Substitutions in a minibinder against a bacterial DUF3467 domain-containing protein

Target sequence: MTEEKEKPKLSPIRIKAKDEILGGVYSNTMIVTHTREEFILDFLAVFPPQGILNSRVIISPGHLKRIVKTLQENMAKYEERFGTIPESPSPEGGAPPQIQA

Starting binder sequence: DSIEEMTVVGANGSIFRAIFDKKPYVKDEDGNFELDEDSLKVEYLDKNGEWKDAKPYFKWFVKLINLLAKVDEDGRLVQK

This is the structural model for those sequences.
């Protein structure tokens, strides 16, 4: 007698990835913008005095909340195995960098 | 929907934010929209985790806003 508990529900998903996406983009700066309905994550490569927006991702508030939780959990697992991730310190003394208008 | 807040996590570890009123732009006499400087608050996060006034960086933030967003017909700031 085969005893099978409740199977997780699986939806068939076909995923297609564009070649240019699989190479990824560099980012050292992120800008998050929100409206009531959306969060927009802009990933930039900034090498002063220049910057380029490499990726924009638009996410619903509810999905972003799940993403944040998942990222926190993954980061905790990483630190458990490999040690504490050093956070980038604030710029010297906490002052913001000089910015050209 | 209008943009309520924009936060920057910079490469050097700096964090800035701009918080907007619902209609931060007003029409001038020629019908062009001008940003009302009193309609947004620009702040940075200091080494103690406290938000401080970032008024000297206001013009830089305006350039960033103009790059990433646009003004609609009603003076609201919206995504491009």
């Amino acid at each position: 007698m085969t005893e099978e508990k409740e199977k997780p529900k699986l939806s068939p998903i076909r995923i297609k990835a564009k070649d240019e996406i699989l190479g990824g983009v560099y980012s050292n700066t992120m800008i998050v913008t929100h409206t009531r309905e959306e969060f927009i994550l802009d990933f930039l490569a900034v090498f002063p005095p220049q910057g380029i927006l490499n990726s924009r991702v638009i996410i619903s508030p509810g999905h972003l909340k799940r993403i944040v939780k998942t990222l926190q959990e993954n980061m905790a697992k990483y630190e458990e195995r490999f040690g504490t991730i050093p956070e980038s310190p604030s710029p010297e003394g906490g002052a913001p960098p000089q910015i050209q208008a | 929907d209008s943009i309520e807040e924009m936060t920057v996590v910079g490469a050097n570890g700096s964090i800035f934010r701009a918080i907007f009123d619902k209609k931060p732009y007003v029409k001038d006499e020629d019908g062009n929209f001008e940003l009302d400087e009193d309609s947004l608050k620009v702040e940075y996060l200091d080494k103690n985790g406290e938000w401080k006034d970032a008024k000297p960086y206001f013009k830089w933030f305006v350039k960033l806003i103009n790059l990433l967003a646009k003004v609609d017909e009603d003076g609201r700031l919206v995504q491009k």

All structures and outcomes here come from computed predictions of the interface, not from measured affinities.

Trial 1 introduces I3T+T7W. Binder loop residue I3 packs on target T33, and T7, in the binder's first strand, pairs with the backbone of target V32. The variant is predicted to bind much more weakly than its parent, the starting design. It has no reliable pose, so neither the lost hydrophobic packing nor the bulky indole can be singled out.

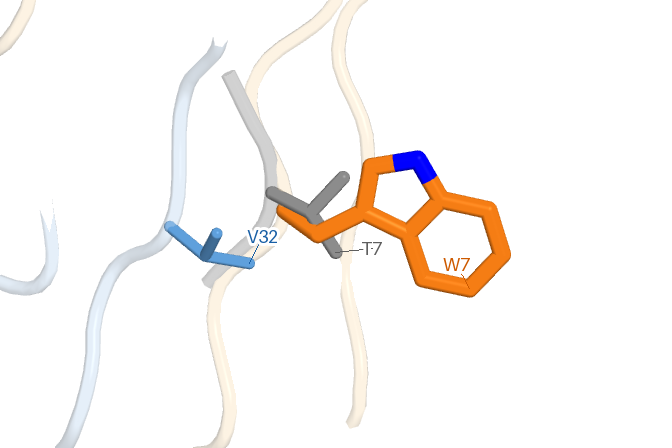
T7W beside target V32, with the old side chain gray, the new one orange and target residues blue. Only one of the repeated predictions is pictured each time, with dashes for its possible hydrogen bonds; some don't hold up in repeat predictions, and the text doesn't count them.

Trial 2 combines M6F+L64M+Q79N. Strand residue M6 and helix residue L64 both rest on target I31, while Q79, in the last strand, touches target I40. The set is computed to be unfavorable. Its placement is uncertain, although reshaping two side chains around I31 could disturb their fit.

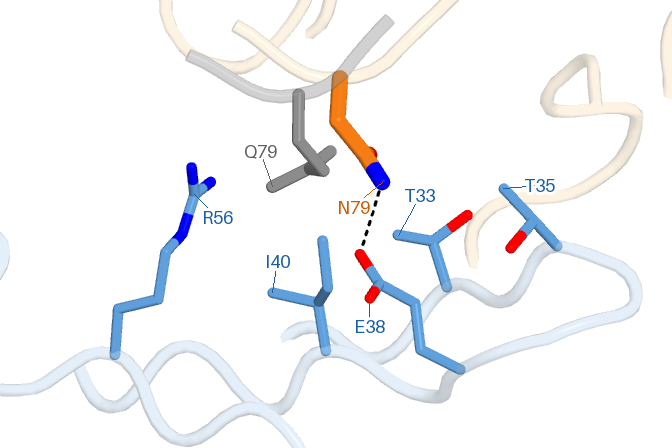
Q79N with target T33, T35, E38, I40 and R56.

Trial 3 makes D1S+A11Y+F16Y. D1 lies against target T35 and the like-charged E37, loop residue A11 hydrogen-bonds to target N28 and T29, and F16, in the second strand, packs on target P96 and P97. This design is predicted to bind more tightly and becomes the parent. S1 hydrogen-bonds to E37, Y11 keeps its backbone bonds while reaching target V46 and P48, and Y16 trades the prolines for a hydrogen bond to the backbone of target G94. Relieved repulsion and broader aromatic packing may both contribute.

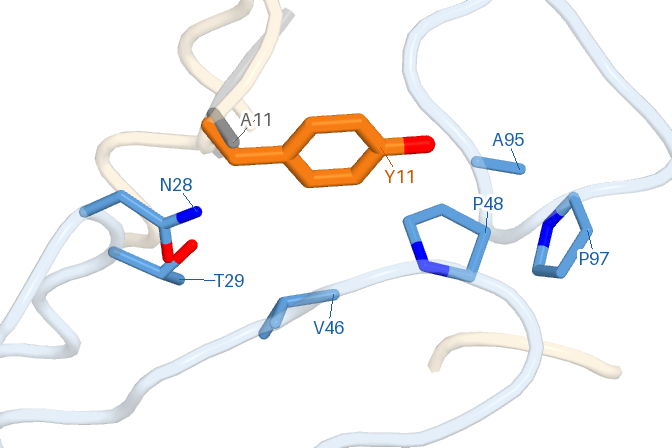
A11Y with target N28, T29, V46, P48, A95 and P97.

Trial 4 alters the first strand with M6L+T7Y+V8I. M6 and V8 pack on target I31, and T7 pairs with and touches target V32. The combination is predicted to be severely damaging. These contacts persist and L6 adds target T33, but binder E5 loses its backbone bond to target H34. The new side chains may pull the paired strands out of alignment.

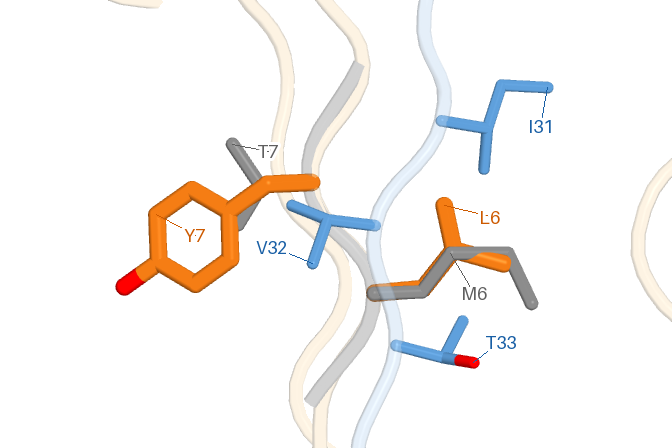
T7Y and M6L with target I31, V32 and T33.

Trial 5 tests V8I+G10L+Q79R. V8 contacts target I31, its strand neighbor G10 only grazes target N28 and T29, and Q79 rests on target I40. The result is computed to be favorable and is the new parent. I8 extends to T29, L10 remains peripheral, and R79 packs on target E38, I40 and I58, forming a salt bridge with E38. Arginine plausibly suits this patch, offering a long aliphatic stem to the isoleucines and a positive tip to the glutamate.

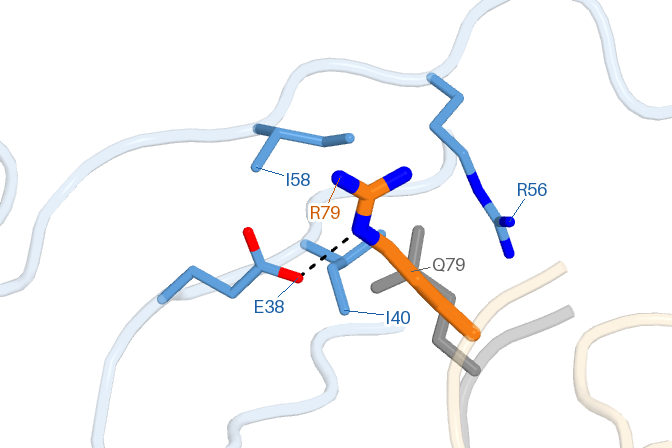
Q79R with target E38, I40, R56 and I58.

Trial 6 applies E4R+M6E+Y44W. E4 pairs with and packs on target H34, M6 covers target I31 and T33, and Y44, in a later strand, has no stable contact. Binding is predicted to be far weaker, and no dependable pose emerges. A carboxylate against hydrophobic I31 is one possible cause.

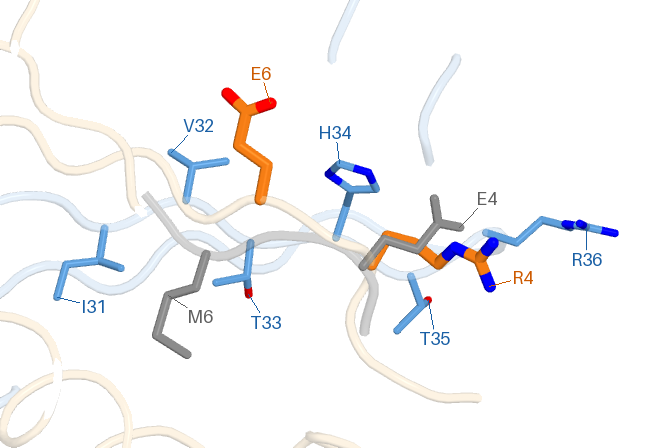
E4R and M6E with target I31, V32, T33, H34, T35 and R36.

Trial 7 carries E5D+S14K+Y44F. E5 packs on target H34 and bonds to its backbone, whereas strand residues S14 and Y44 have no persistent contacts. The variant is predicted to bind more weakly. D5 loses its hold on H34, K14 merely brushes target S90 and P91, and F44 stays unengaged. Aspartate is shorter and a poorer strand former than glutamate, which may loosen the pairing.

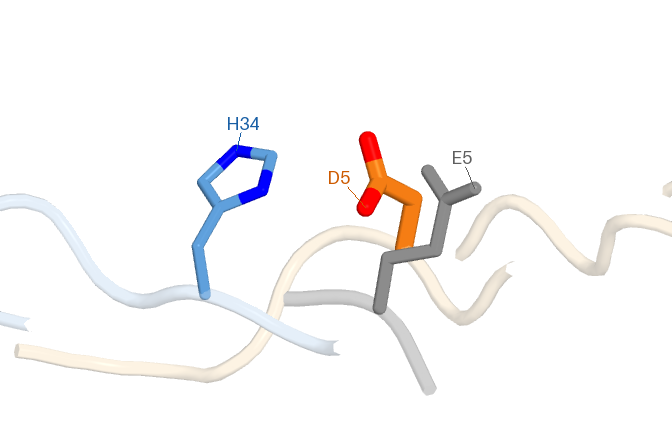
E5D beside target H34.

Trial 8 changes three loop residues through S2E+Y11S+A54S. S2 skims target H34 and T35, Y11 packs on target N28, V46 and P48, and A54 has no lasting contact. These substitutions are computed to be unfavorable. E2 and S54 add nothing, while S11 keeps N28 but loses V46, P48 and the bond to target T29. The missing ring is a likely cost, though binder S1 also loses a hydrogen bond to target E37.

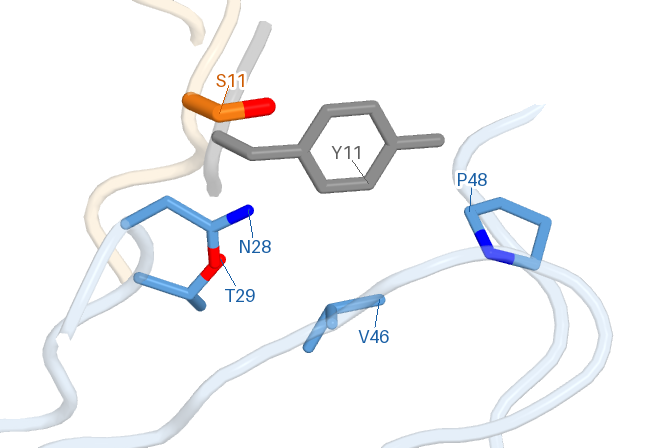
Y11S with target N28, T29, V46 and P48.

Trial 9 introduces S1K+E4L+M6Y. S1 hydrogen-bonds to target R36 and E37, E4 pairs with target H34, and M6 packs on target I31 and T33. The changes are predicted to be highly damaging. Without a trustworthy pose the cause is unresolved, but a rigid ring may fit position 6 less well than flexible methionine.

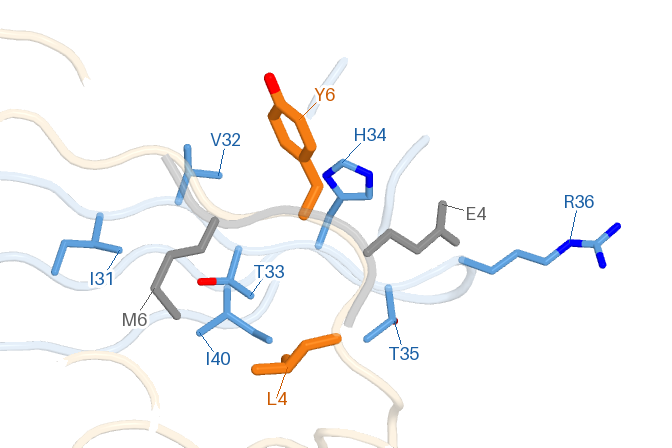
M6Y and E4L, laid onto the earlier design's pose, with target I31 through R36 and I40.

Trial 10 combines I3H+E5L+G13T. I3 touches target T33, E5 pairs with target H34, and G13, in the second strand, makes no regular contact. This variant is predicted to bind much more weakly. It cannot be placed with confidence, so contacts offer no explanation.

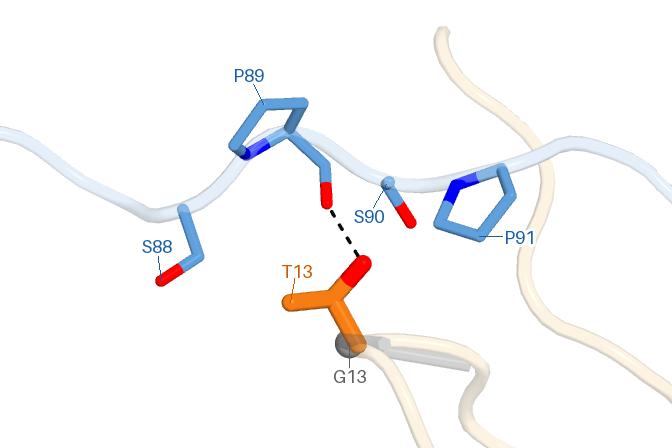
G13T with target S88, P89, S90 and P91.

Trial 11 makes L68F+R79F. Helix residue L68 packs on target I31 and bonds through its backbone to target R56, while R79 holds the salt bridge to target E38. The pair is computed to be unfavorable. F68 keeps I31 but loses R56, and F79 retains target I40 while exchanging E38 and I58 for T33 and T35. The added aromatic packing apparently fails to replace the polar interactions.

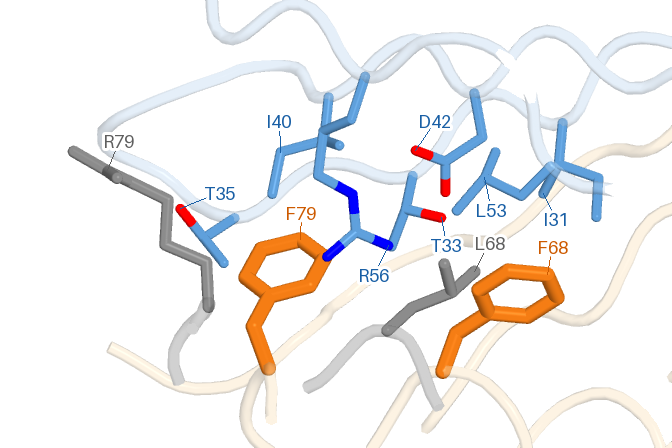
R79F and L68F with target I31, T33, T35, I40, D42, L53 and R56.

Trial 12 tests T7V+D30N. T7 pairs with the backbone of target V32, and loop residue D30 has no stable contact. The design is predicted to bind more tightly and takes over as the parent. V7 keeps the pairing and packs on V32, while N30 remains unengaged. Binder Y16 also gains target P96, and Y57 bonds to the backbone of target A95. Valine retains threonine's compact, branched shape without the hydroxyl, which probably suits V32, although its effect is not isolated.

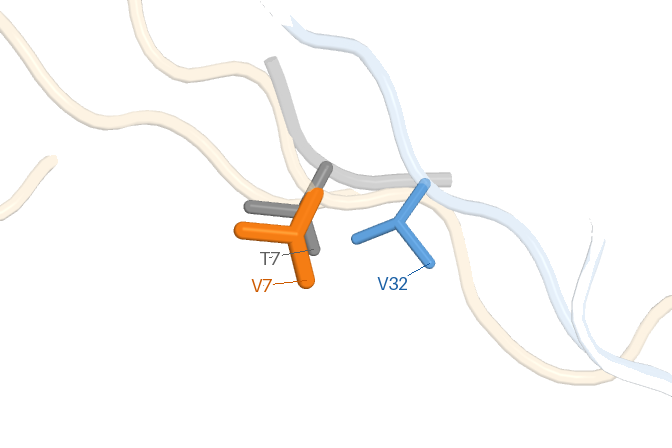
T7V beside target V32.

Trial 13 applies K22E+S39K to two loop residues that lack steady target contacts. The substitutions are predicted to be tolerated, with little change, and the parent is retained. Neither new residue engages the target, which may explain the indifference, though binder I3 and R79 lose some packing.

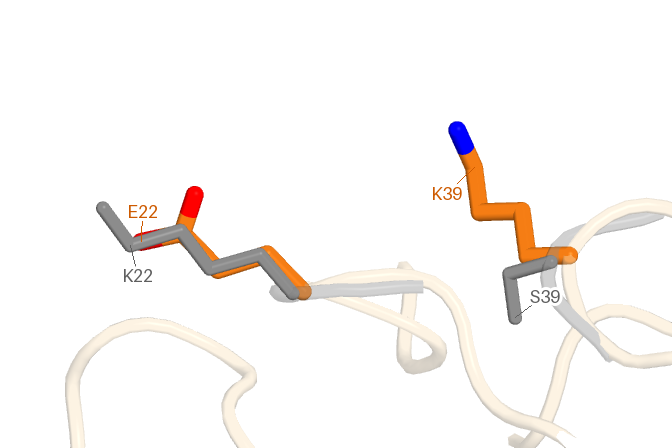
K22E and S39K, with no target residue close enough to be drawn.

Trial 14 carries E5S+V7K+L64W. E5 and V7 pair with and pack on target H34 and V32, respectively, and L64 contacts target I31 and I99. Weaker binding is predicted. S5 and K7 keep their backbone bonds but lose their packing, while S5 adds a hydrogen bond to H34 and W64 reaches target L44. These gains seem insufficient to offset poorer side-chain packing along the strand.

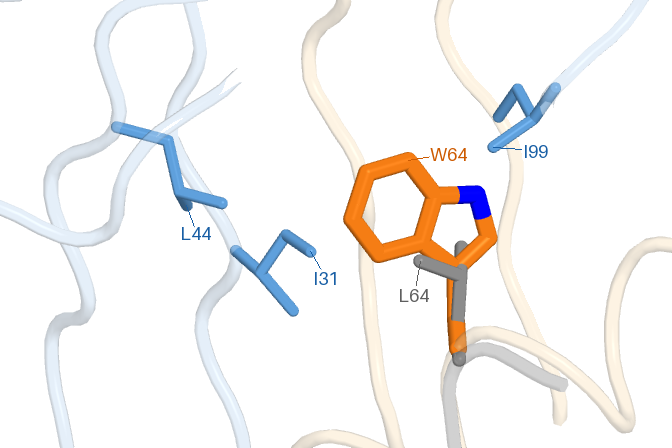
L64W with target I31, L44 and I99.

Trial 15 introduces I8V+Y57L+L64I. I8 packs on target I31, L64 on target I31 and I99, and loop residue Y57 lies along target G94, A95 and P96. The set is computed to be about neutral and is not carried forward. V8 keeps I31, L57 only P96 and I64 only I99, while binder L68 gains target D42. The remaining hydrophobic contact may be enough at these positions.

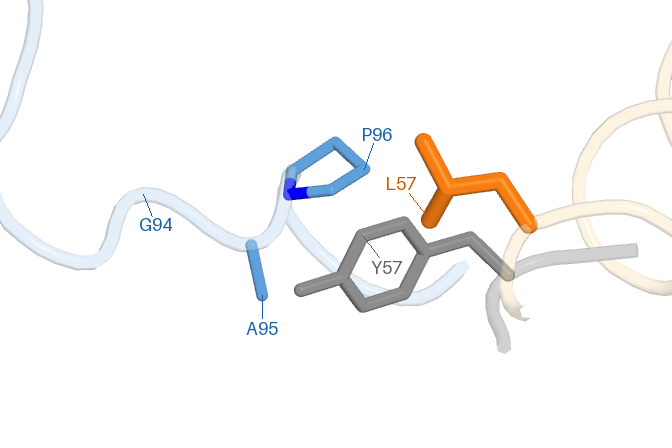
Y57L with target G94, A95 and P96.

Trial 16 combines Y57D+R79F. Y57 covers target G94 through P96, and R79 spans target E38, I40 and I58. The variant is predicted to bind far more weakly. D57 scarcely reaches P96, binder Y16 loses its bond to G94 and its packing on P96, and F79 touches target T33 and I40 without a salt bridge. Unlike leucine, aspartate offers the proline-rich tail little nonpolar surface, which may compound the loss of arginine.

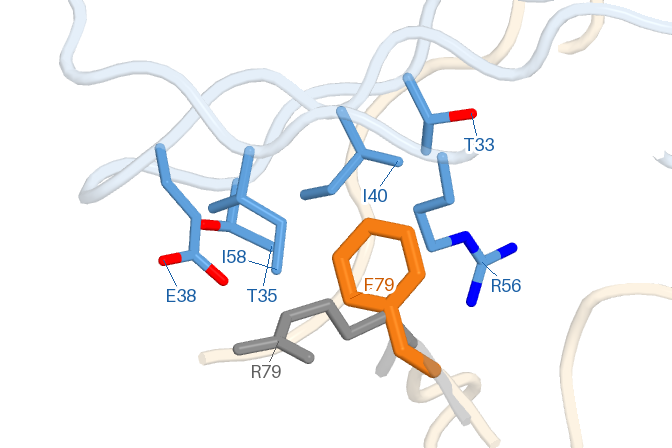
R79F with target T33, T35, E38, I40, R56 and I58.

Trial 17 makes Y11V+R79N. Y11 bonds to target N28 and T29 and packs on N28, V46, P48 and P97, while R79 bridges to target E38 and packs on I40 and I58. The pair is computed to be strongly unfavorable. V11 retains only packing on N28, and N79 only I40. Both side chains appear too short, consistent with the earlier replacements at these positions.

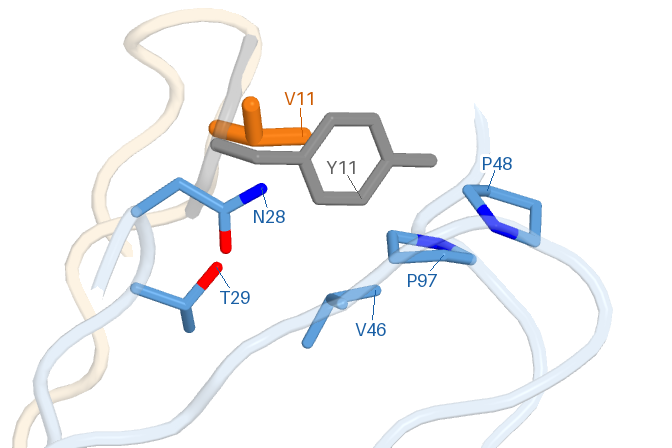
Y11V with target N28, T29, V46, P48 and P97.

The best design overall comes from trial 12 and carries D1S+T7V+V8I+G10L+A11Y+F16Y+D30N+Q79R. It has a confidently modelled interface and is predicted to bind much more tightly than the starting design.

Final binder sequence: SSIEEMVIVLYNGSIYRAIFDKKPYVKDENGNFELDEDSLKVEYLDKNGEWKDAKPYFKWFVKLINLLAKVDEDGRLVRK

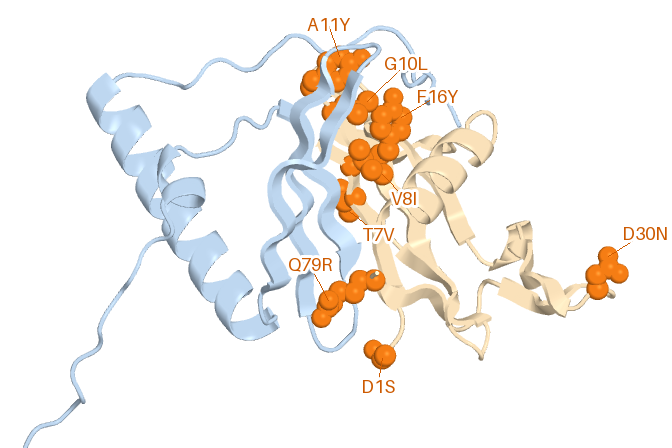
The final complex, with the target pale blue, the binder pale orange and the side chains that differ from the start as orange spheres.

For this target, the predictions favor a binder strand that pairs with N28 through H34, with glutamates at binder positions 4 and 5 against H34 and a compact valine at 7 against V32. Target I31 is best covered by nonpolar side chains: methionine at binder position 6, isoleucine or valine at 8, and leucines at 64 and 68. Around this core, the favored binder residues are serine at 1 for hydrogen bonds to target E37, tyrosine at 11 to reach target V46 and P48, and arginine at 79 for target E38, I40 and I58. The target's proline-rich tail is met by binder Y16, W60 and a hydrophobic residue at 57.

The predictions disfavor aromatic residues at binder positions 6 and 7, charges at 6, 7 and 57, shorter side chains at 5 and 11, and loss of the arginine at 79. Because every trial changes several residues together, these preferences are inferences from combined substitutions.